# A nanobody interface on a Maribacter DUF1569 protein

The nanobody covered a mostly helical surface of its target, a DUF1569 domain-containing protein from unclassified Maribacter. A stretch near the N terminus lay beside one from much later in the chain, presenting a mixture of acidic, polar and hydrophobic side chains. All structures and binding effects here came from computation, not from measurement.

Target sequence: MSEKEIHDFFDRIDTLAANTKPMFGKMNVNQMICHCTDQIRLALNTIRAEEYGGLTSKEVMVLSSAGKTVPVAKGLGQVEGGGTQPTHFRNDVVLLKQHILEFSQLDNDFVCGPHPYFGQLNKAKWTRITEYHLNYHLSQFNV

Starting nanobody: QVQLQESGGGLVQPGGSLRLSCAASGTTLKIYMMGWYRQAPGKERELVASIYGGNRIKYAESVEGRFTISRDNVKNTLYLQMNSLKPEDTAMYYCRDRIYNSWGQGTQVTVSS

A model of the two together, with the target as the first chain:
């Protein structure tokens, strides 16, 4: 992720308030921030989902191209009480930004964790997924 | 939380030098993204220099080769060495941390003959 992309994502994150409402979906803003952090933690191999291969990569791409919600990996659903639990909104934002910077600083040969639906991915592919995922959820909250 | 305090501004002649400091207090950051911004009267605030990951540095084109950003991780202090100062560098200079999105109160730099 380039320095310009990091600045642009941080600018969008910085427009969020603890009471910002989503355009769609059931997550509150704190849950969305923690959800984005968990996706990066999967790439860093610091957490695991409860199930891998619950959808094929083709099934995920069909849902995504249709503009439909991709199911969250089992055990990581914020609405179901899974994943990294929200704390204070400002602290949760700090944690997300730290994970974005930590992941962005890693060498391209870093051995990432597996994706619950896409399996083994290198850092470059995980980076593209992270960019897409951040853009999706920030847009979900109209920022 | 992090609090930022700038110092080192002042009045200097064209061609002179100043060193700005930004002392950070509160939480110490292992991972950081910090920068210097400036705002001249009637202008928008603009990025002057940024640093992250210890050695990833960016400068505005107008200051490259004249300004040097650095950070002392032990003192938790960000620096801006400003050389070959021009009247166009006259502005209020602000330190910013991107993790907490914190700003200092600024330090005035005035370059006048």
């Amino acid at each position: 992720m380039s320095e310009k992309e990091i600045h642009d994502f941080f600018d969008r994150i910085d427009t969020l308030a603890a009471n910002t409402k989503p355009m769609f979906g059931k997550m509150n803003v704190n849950q969305m921030i923690c959800h984005c952090t968990d996706q990066i933690r999967l790439a860093l191999n610091t957490i695991r989902a409860e199930e891998y291969g619950g959808l094929t990569s083709k099934e995920v791409m069909v849902l995504s191209s249709a503009g439909k919600t991709v199911p969250v990996a089992k055990g990581l659903g914020q609405v179901e009480g899974g994943g990294t639990q929200p704390t204070h909104f400002r602290n949760d934002v700090v944690l997300l930004k730290q994970h974005i910077l930590e992941f962005s600083q890693l060498d391209n040969d870093f051995v990432c964790g597996p994706h619950p639906y896409f399996g083994q991915l290198n850092k470059a592919k995980w980076t593209r997924i992270t960019e897409y995922h951040l853009n999706y959820h920030l847009s979900q909250f109209n920022v | 939380q992090v609090q930022l305090q700038e110092s080192g501004g002042g009045l200097v002649q064209p061609g002179g030098s100043l060193r700005l400091s930004c002392a950070a207090s509160g939480t110490t950051l292992k991972i950081y993204m910090m920068g210097w911004y400036r705002q001249a009267p009637g202008k928008e605030r603009e990025l002057v220099a940024s640093i992250y990951g210890g050695n990833r540095i960016k400068y505005a084109e107008s200051v490259e080769g004249r300004f040097t950003i650095s950070r002392d991780n032990v003192k938790n202090t960000l620096y801006l060495q400003m050389n070959s100062l021009k009247p166009e560098d006259t502005a209020m200079y602000y330190c910013r941390d991107r993790i907490y999105n914190s700003w200092g109160q600024g330090t005035q730099v005035t370059v006048s003959s």

Residues were numbered sequentially along each chain, without an antibody scheme. Binder CDR1 lay over target Phe10 and Leu101, CDR2 ran between target Glu3 and Gln105, and CDR3 spanned from target Asp11 and Asp14 to Val94 and Lys97. A script chose the edits and applied them to the best design so far, called the template.

## CDR3 across the helices

I99Y replaced binder Ile99, which rested against target Val94, Lys97, Gln98 and Leu101. The variant came out far behind in the prediction. The tyrosine reached target Phe10 and made a backbone hydrogen bond to Lys97, but no longer touched Leu101, while binder Ile31 and Tyr52 also lost contacts. The ring was probably too bulky to fit without disturbing the neighbouring loops.

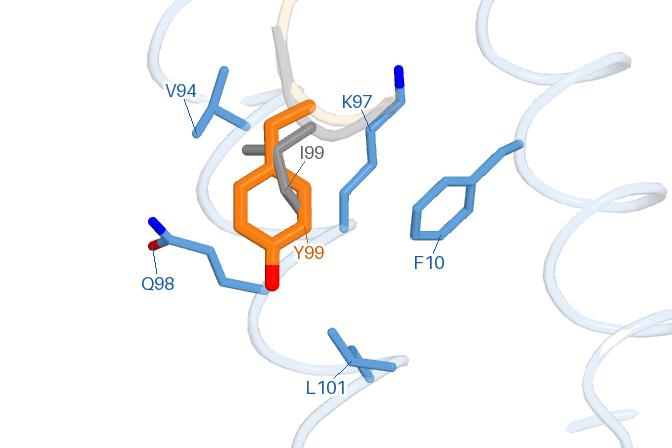
I99Y, with the old side chain in gray, the new one in orange and target Phe10, Val94, Lys97, Gln98 and Leu101 in blue. Only one of the repeated predictions is pictured each time, with dashes for its possible hydrogen bonds; the description keeps to bonds found in a majority of the models.

R98L/N101H changed two CDR3 residues. Binder Arg98 formed salt bridges with target Asp11 and Asp14, hydrogen-bonded to His7, lay against Phe10 and made a backbone hydrogen bond to Lys97. Binder Asn101 touched target Asp14. The pair was far inferior by the score, and the complex could not be modelled reliably. Leucine cannot pair with carboxylates, which offered a plausible reason, although the histidine may also have contributed.

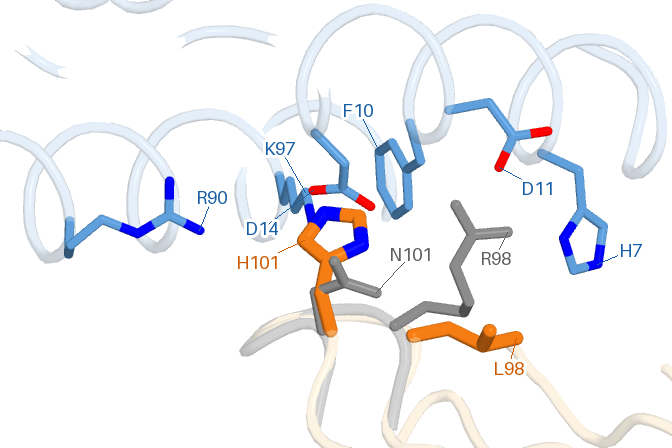
R98L/N101H laid onto the template's pose, beside target His7, Phe10, Asp11, Asp14 and Lys97.

In M33E/N101R, the edits fell on binder Met33, nestled among target Ile6, His7, Phe10 and Leu101, and on Asn101 beside target Asp14. They were predicted to destabilize the complex. The nanobody shifted, and its Glu33 retained only target His7, now with a hydrogen bond. Binder Arg101 gained a salt bridge to target Asp14 but sat near the positive Lys97. Lost hydrophobic packing and charge repulsion may have outweighed the new polar bonds.

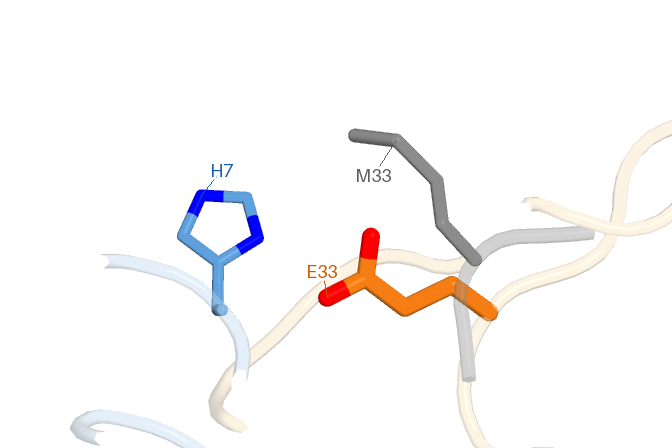
M33E beside target His7, with the old binder laid onto the new pose.

## The CDR2 edge and the aspartate pair

G53P put proline in place of a binder glycine that only grazed target Gln105. It came out behind the template in the prediction. Proline packed against target Leu101 and Gln105, and binder Arg56 gained a salt bridge to target Glu3. However, binder Tyr52 left target Ile6 and Leu101, and binder Ser50 lost its hydrogen bond to target Glu3. The constrained backbone probably reshaped the loop at its neighbours' expense.

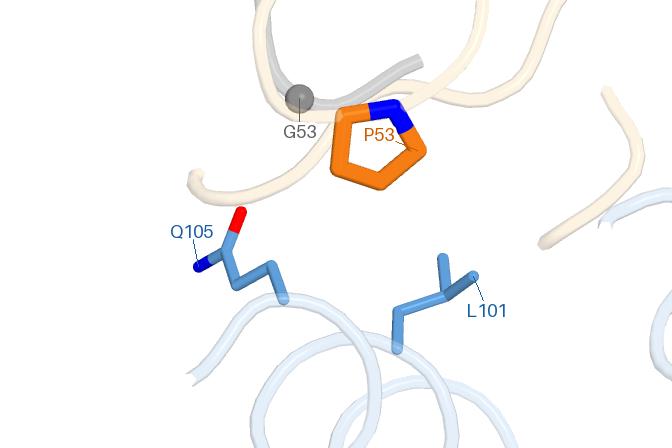
G53P with target Leu101 and Gln105.

R96Y/R98K replaced binder Arg96, at the fringe of target Asp11 and Asp14, and Arg98, which paired with both. By the score, this variant was inferior. Binder Tyr96 hardly reached target Asp14. Binder Lys98 kept target Phe10, Asp11 and the backbone bond to Lys97, but lost His7 and Asp14. Lysine's single amino group seemed unable to serve as many partners as arginine's broad guanidinium, though neither edit was tested alone.

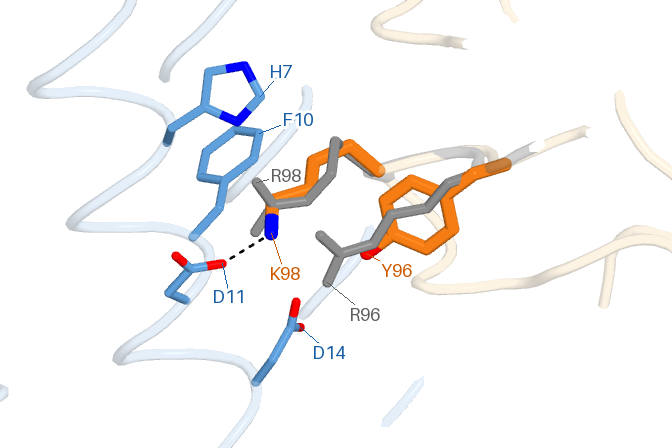
R96Y/R98K with target His7, Phe10, Asp11 and Asp14.

I31P/R98T altered binder Ile31, which lay on target Leu101 and Glu102, along with the arginine at the aspartate pair. The combination was predicted to destabilize the complex greatly. Proline kept the isoleucine's partners and added target Gln105, whereas threonine preserved only the backbone bond to target Lys97. Binder Arg96 picked up target Asp11, apparently too little to replace the missing network. Proline may have carried a backbone cost of its own.

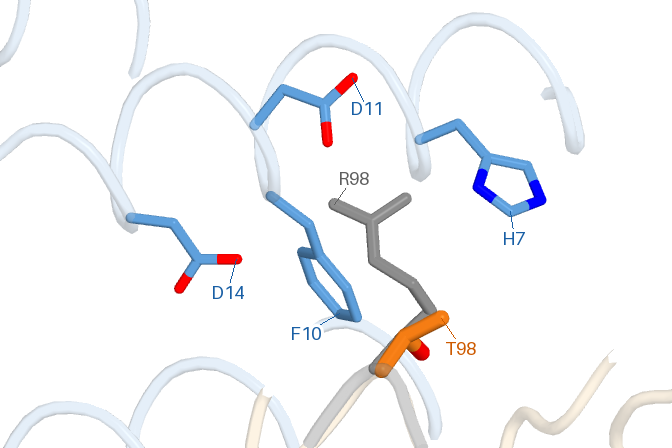
R98T facing target His7, Phe10, Asp11 and Asp14.

R56Y/R98K exchanged binder Arg56, which touched target Gln105, and again put lysine in place of the arginine spanning target His7, Phe10 and the aspartates. The prediction placed it far behind. In a shifted pose, the tyrosine lay on target Glu3, Lys4 and His7, and the lysine's only salt bridge was to Asp11. Binder Ile31 and Met33 both lost target Leu101, so the edits may together have drawn the nanobody off that hydrophobic patch.

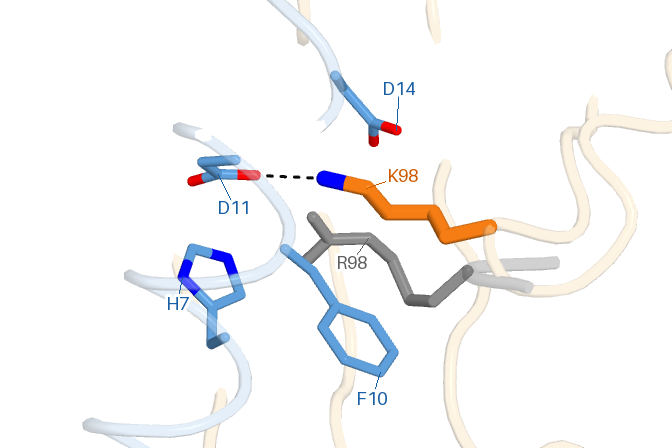
R98K near target His7, Phe10, Asp11 and Asp14.

G53D/R56F changed two binder residues beside target Gln105, which the glycine skimmed and the arginine packed against. The result was inferior by the score. Aspartate now contacted that glutamine, while phenylalanine scarcely met it or target Glu3. These small contact changes did not clearly explain the loss.

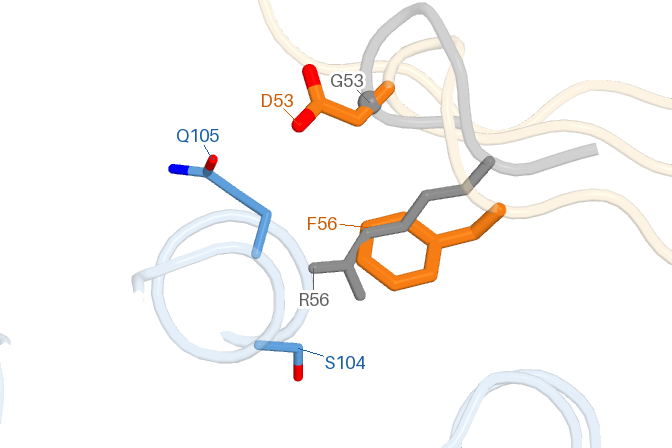
G53D/R56F beside target Ser104 and Gln105.

N101K changed only the binder asparagine resting on target Asp14. A large destabilization was predicted, and no dependable binding arrangement emerged. Repulsion from target Lys97 was conceivable, but the earlier variant with arginine here had fared less badly, so charge alone was an incomplete explanation.

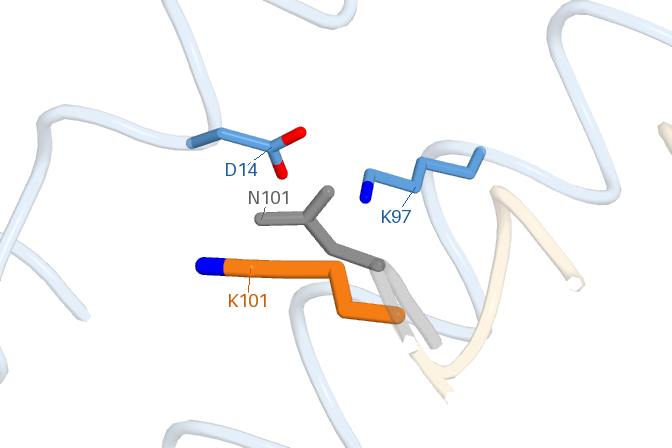
N101K with target Asp14 and Lys97.

## Around target Leu101 and the flanking loops

Y52L shortened binder Tyr52, which touched target Glu3, Ile6, Leu101 and Gln105. The variant was about level by the score, and the starting design remained the template. Leucine kept target Leu101 and Gln105, and binder Arg56 gained a hydrogen bond to the backbone of target Met1. The ring's extra reach appeared dispensable, or was offset by the new bond.

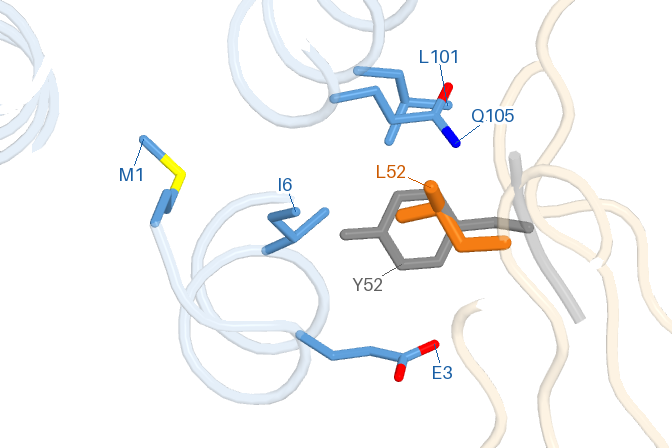
Y52L among target Met1, Glu3, Ile6, Leu101 and Gln105.

I31N/R98Y replaced the binder isoleucine on target Leu101 and Glu102 and the arginine bridging target Asp11 and Asp14. It came out behind in the prediction. Asparagine made only a glancing contact with target Gln105. Tyrosine kept the hydrogen bond to target His7 and the packing on Phe10, and binder Arg96 paired with target Asp11. The ring seemed to mimic part of arginine's role without its charge, though lost CDR1 packing could also have explained the result.

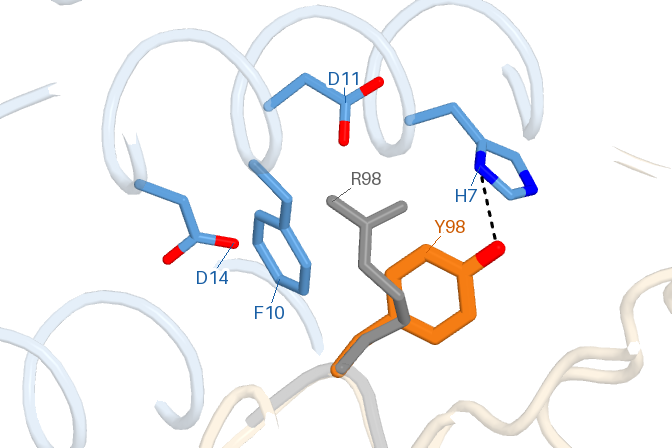
R98Y with target His7, Phe10, Asp11 and Asp14.

M33L/K58L put leucines in place of binder Met33, on target Ile6, His7, Phe10 and Leu101, and binder Lys58, on target Glu3. The pair was predicted to stabilize the complex and became the template. Binder Leu33 kept all of methionine's partners except target Ile6, and binder Leu58 still touched target Glu3. Binder Arg56 formed a salt bridge with that glutamate, and framework Leu47 reached target His7. In exchange, binder Ile31 lost its packing and Ser50 its bond to target Glu3. Leucine, less flexible than either old residue, may have packed at a lower cost while arginine supplied the charge pairing. The two edits' contributions could not be separated.

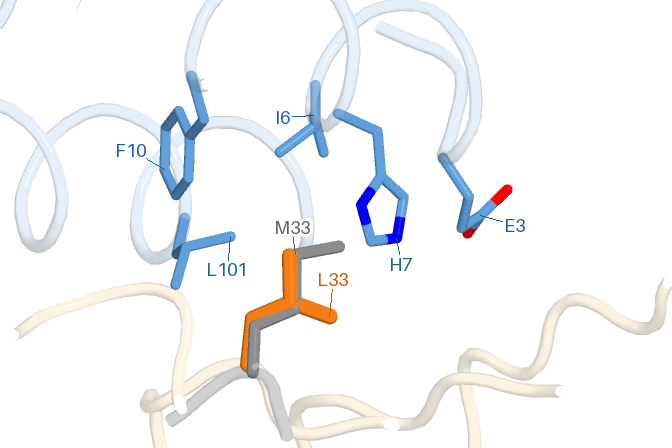
M33L among target Glu3, Ile6, His7, Phe10 and Leu101.

On this template, Y52K/N101V replaced the binder tyrosine over target Glu3, Ile6, Leu101 and Gln105, and the asparagine that now just brushed target Asp14. The variant was far inferior by the score and gave no trustworthy pose. A charge beside target Leu101, or a branched residue in this part of CDR3, might have been responsible, but there were no reliable contacts to check.

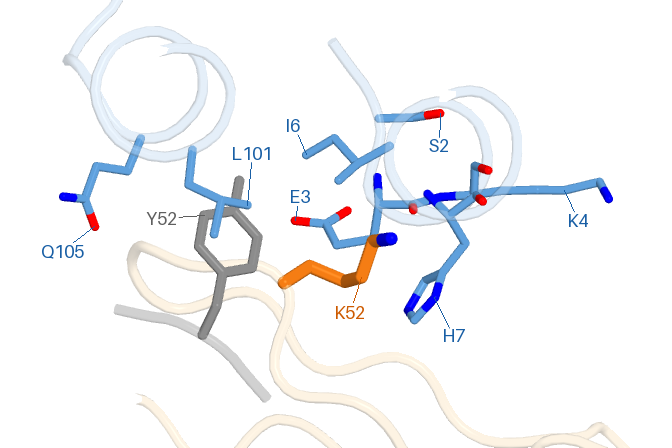
Y52K laid onto the template's pose, near target Glu3, Ile6, His7, Leu101 and Gln105.

I99S/N101I changed binder Ile99, packed on target Val94, Lys97, Gln98 and Leu101, and the same asparagine near target Asp14. This pair fell far behind in the prediction, with the nanobody's placement left uncertain. Serine probably offered too little nonpolar surface to the helix. Still, every variant that replaced binder Asn101 had lost ground, hinting that this lightly contacting residue helped shape the loop.

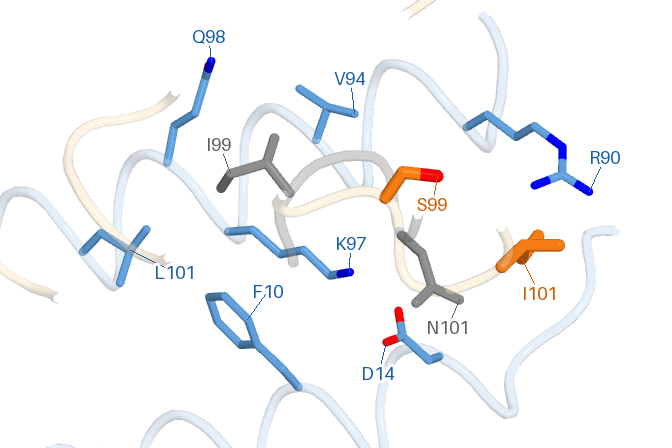
I99S/N101I laid onto the template's pose, with target Asp14, Val94, Lys97, Gln98 and Leu101.

Y52L was then applied to the M33L/K58L template, where the tyrosine still touched target Glu3, Ile6, Leu101 and Gln105. It came out ahead in the prediction and was carried forward. As before, leucine held target Leu101 and Gln105, and binder Arg56 bonded to the backbone of target Met1. This time binder Ile31 also recovered target Leu101 and Glu102. The starting design already had those contacts, which may explain why the same edit made no clear difference there.

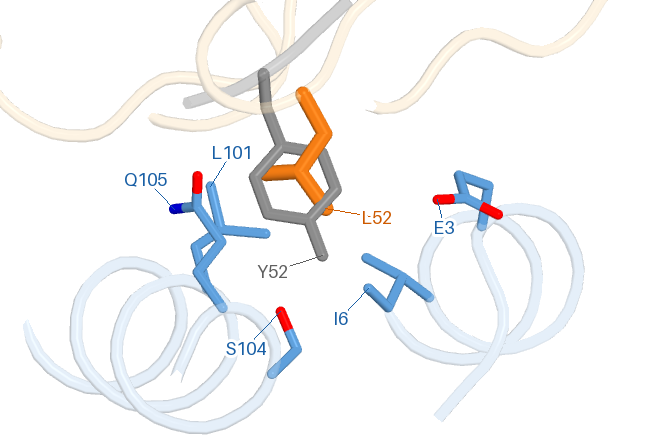
Y52L with target Glu3, Ile6, Leu101, Ser104 and Gln105.

S50D/L52A altered binder Ser50, by now hydrogen-bonded to target His7, and the new leucine on target Leu101 and Gln105. The edits were predicted to destabilize the complex. Aspartate kept the hydrogen bond but approached the like charge of target Glu3, and alanine had only a faint contact with target Gln105. Binder Leu47 and Arg98 lost their packing on target His7, and binder Leu58 left target Glu3. Repulsion and an underfilled site were both plausible causes.

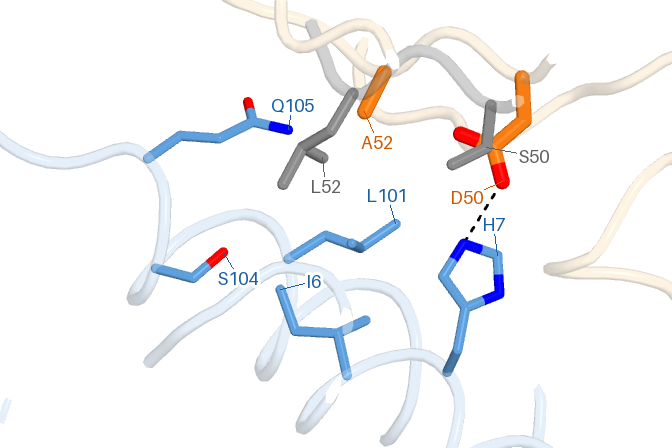
S50D/L52A near target Ile6, His7, Leu101 and Gln105.

## CDR3 beside target Val94

I99V/Y100F trimmed binder Ile99, on target Val94, Lys97, Gln98 and Leu101, and removed the hydroxyl from binder Tyr100, on target Val94. The prediction was essentially unchanged, and the template was retained. Both new residues packed only against target Val94. A compact hydrophobic residue followed by an aromatic ring seemed sufficient, although opposing effects of the two edits could have cancelled.

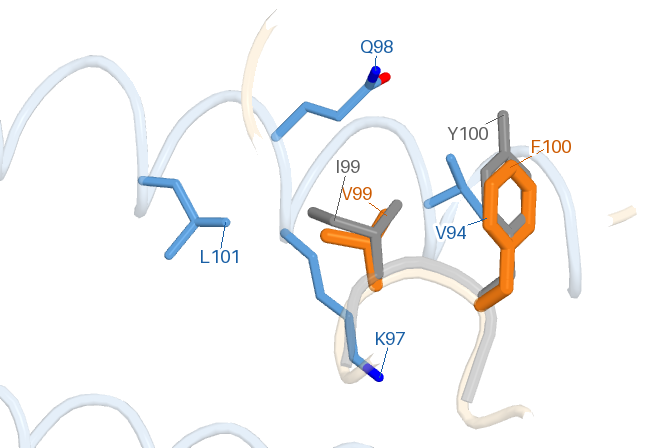
I99V/Y100F beside target Val94, Lys97, Gln98 and Leu101.

## The whole interface

The best design carried M33L/Y52L/K58L. It was far superior to the starting nanobody by the score, and its interface was predicted with confidence.

Final nanobody: QVQLQESGGGLVQPGGSLRLSCAASGTTLKIYLMGWYRQAPGKERELVASILGGNRILYAESVEGRFTISRDNVKNTLYLQMNSLKPEDTAMYYCRDRIYNSWGQGTQVTVSS

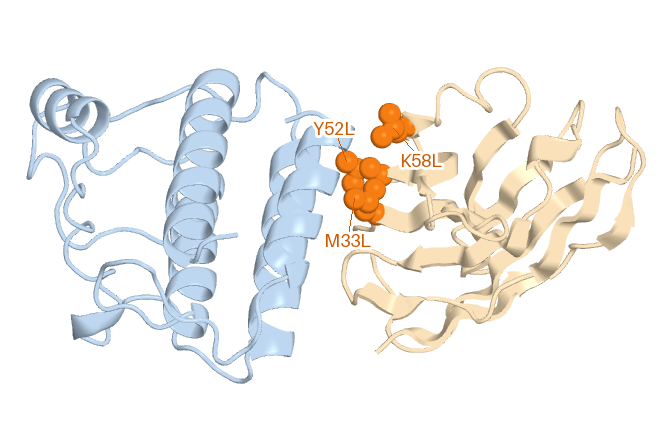
The whole final complex, with the target in pale blue, the binder in pale orange and the side chains changed by M33L/Y52L/K58L as orange spheres.

The predictions favored arginine at binder position 98, joining target Asp11 and Asp14 to His7 and Phe10. Every variant lacking it fell behind, though each carried a second edit. Around target Phe10, Leu101 and Val94, they favored medium-sized aliphatic side chains on the binder: Ile31, Leu33, Leu52 and isoleucine or perhaps valine at 99, with an aromatic ring at 100. Leu52 showed an advantage only once M33L/K58L was present. At the polar margins, the preferred design set binder Arg56 and Leu58 against target Glu3, neutral binder Ser50 against target His7, and binder Arg96 and Asn101 against target Asp14.

The clearest things to avoid, each predicted from a single edit, were tyrosine at binder position 99, proline in place of Gly53 and lysine in place of Asn101. Paired edits argued more tentatively against charged residues at binder positions 33, 50 and 52, aromatic rings at 56, and side chains as small as alanine at 52 or serine at 99.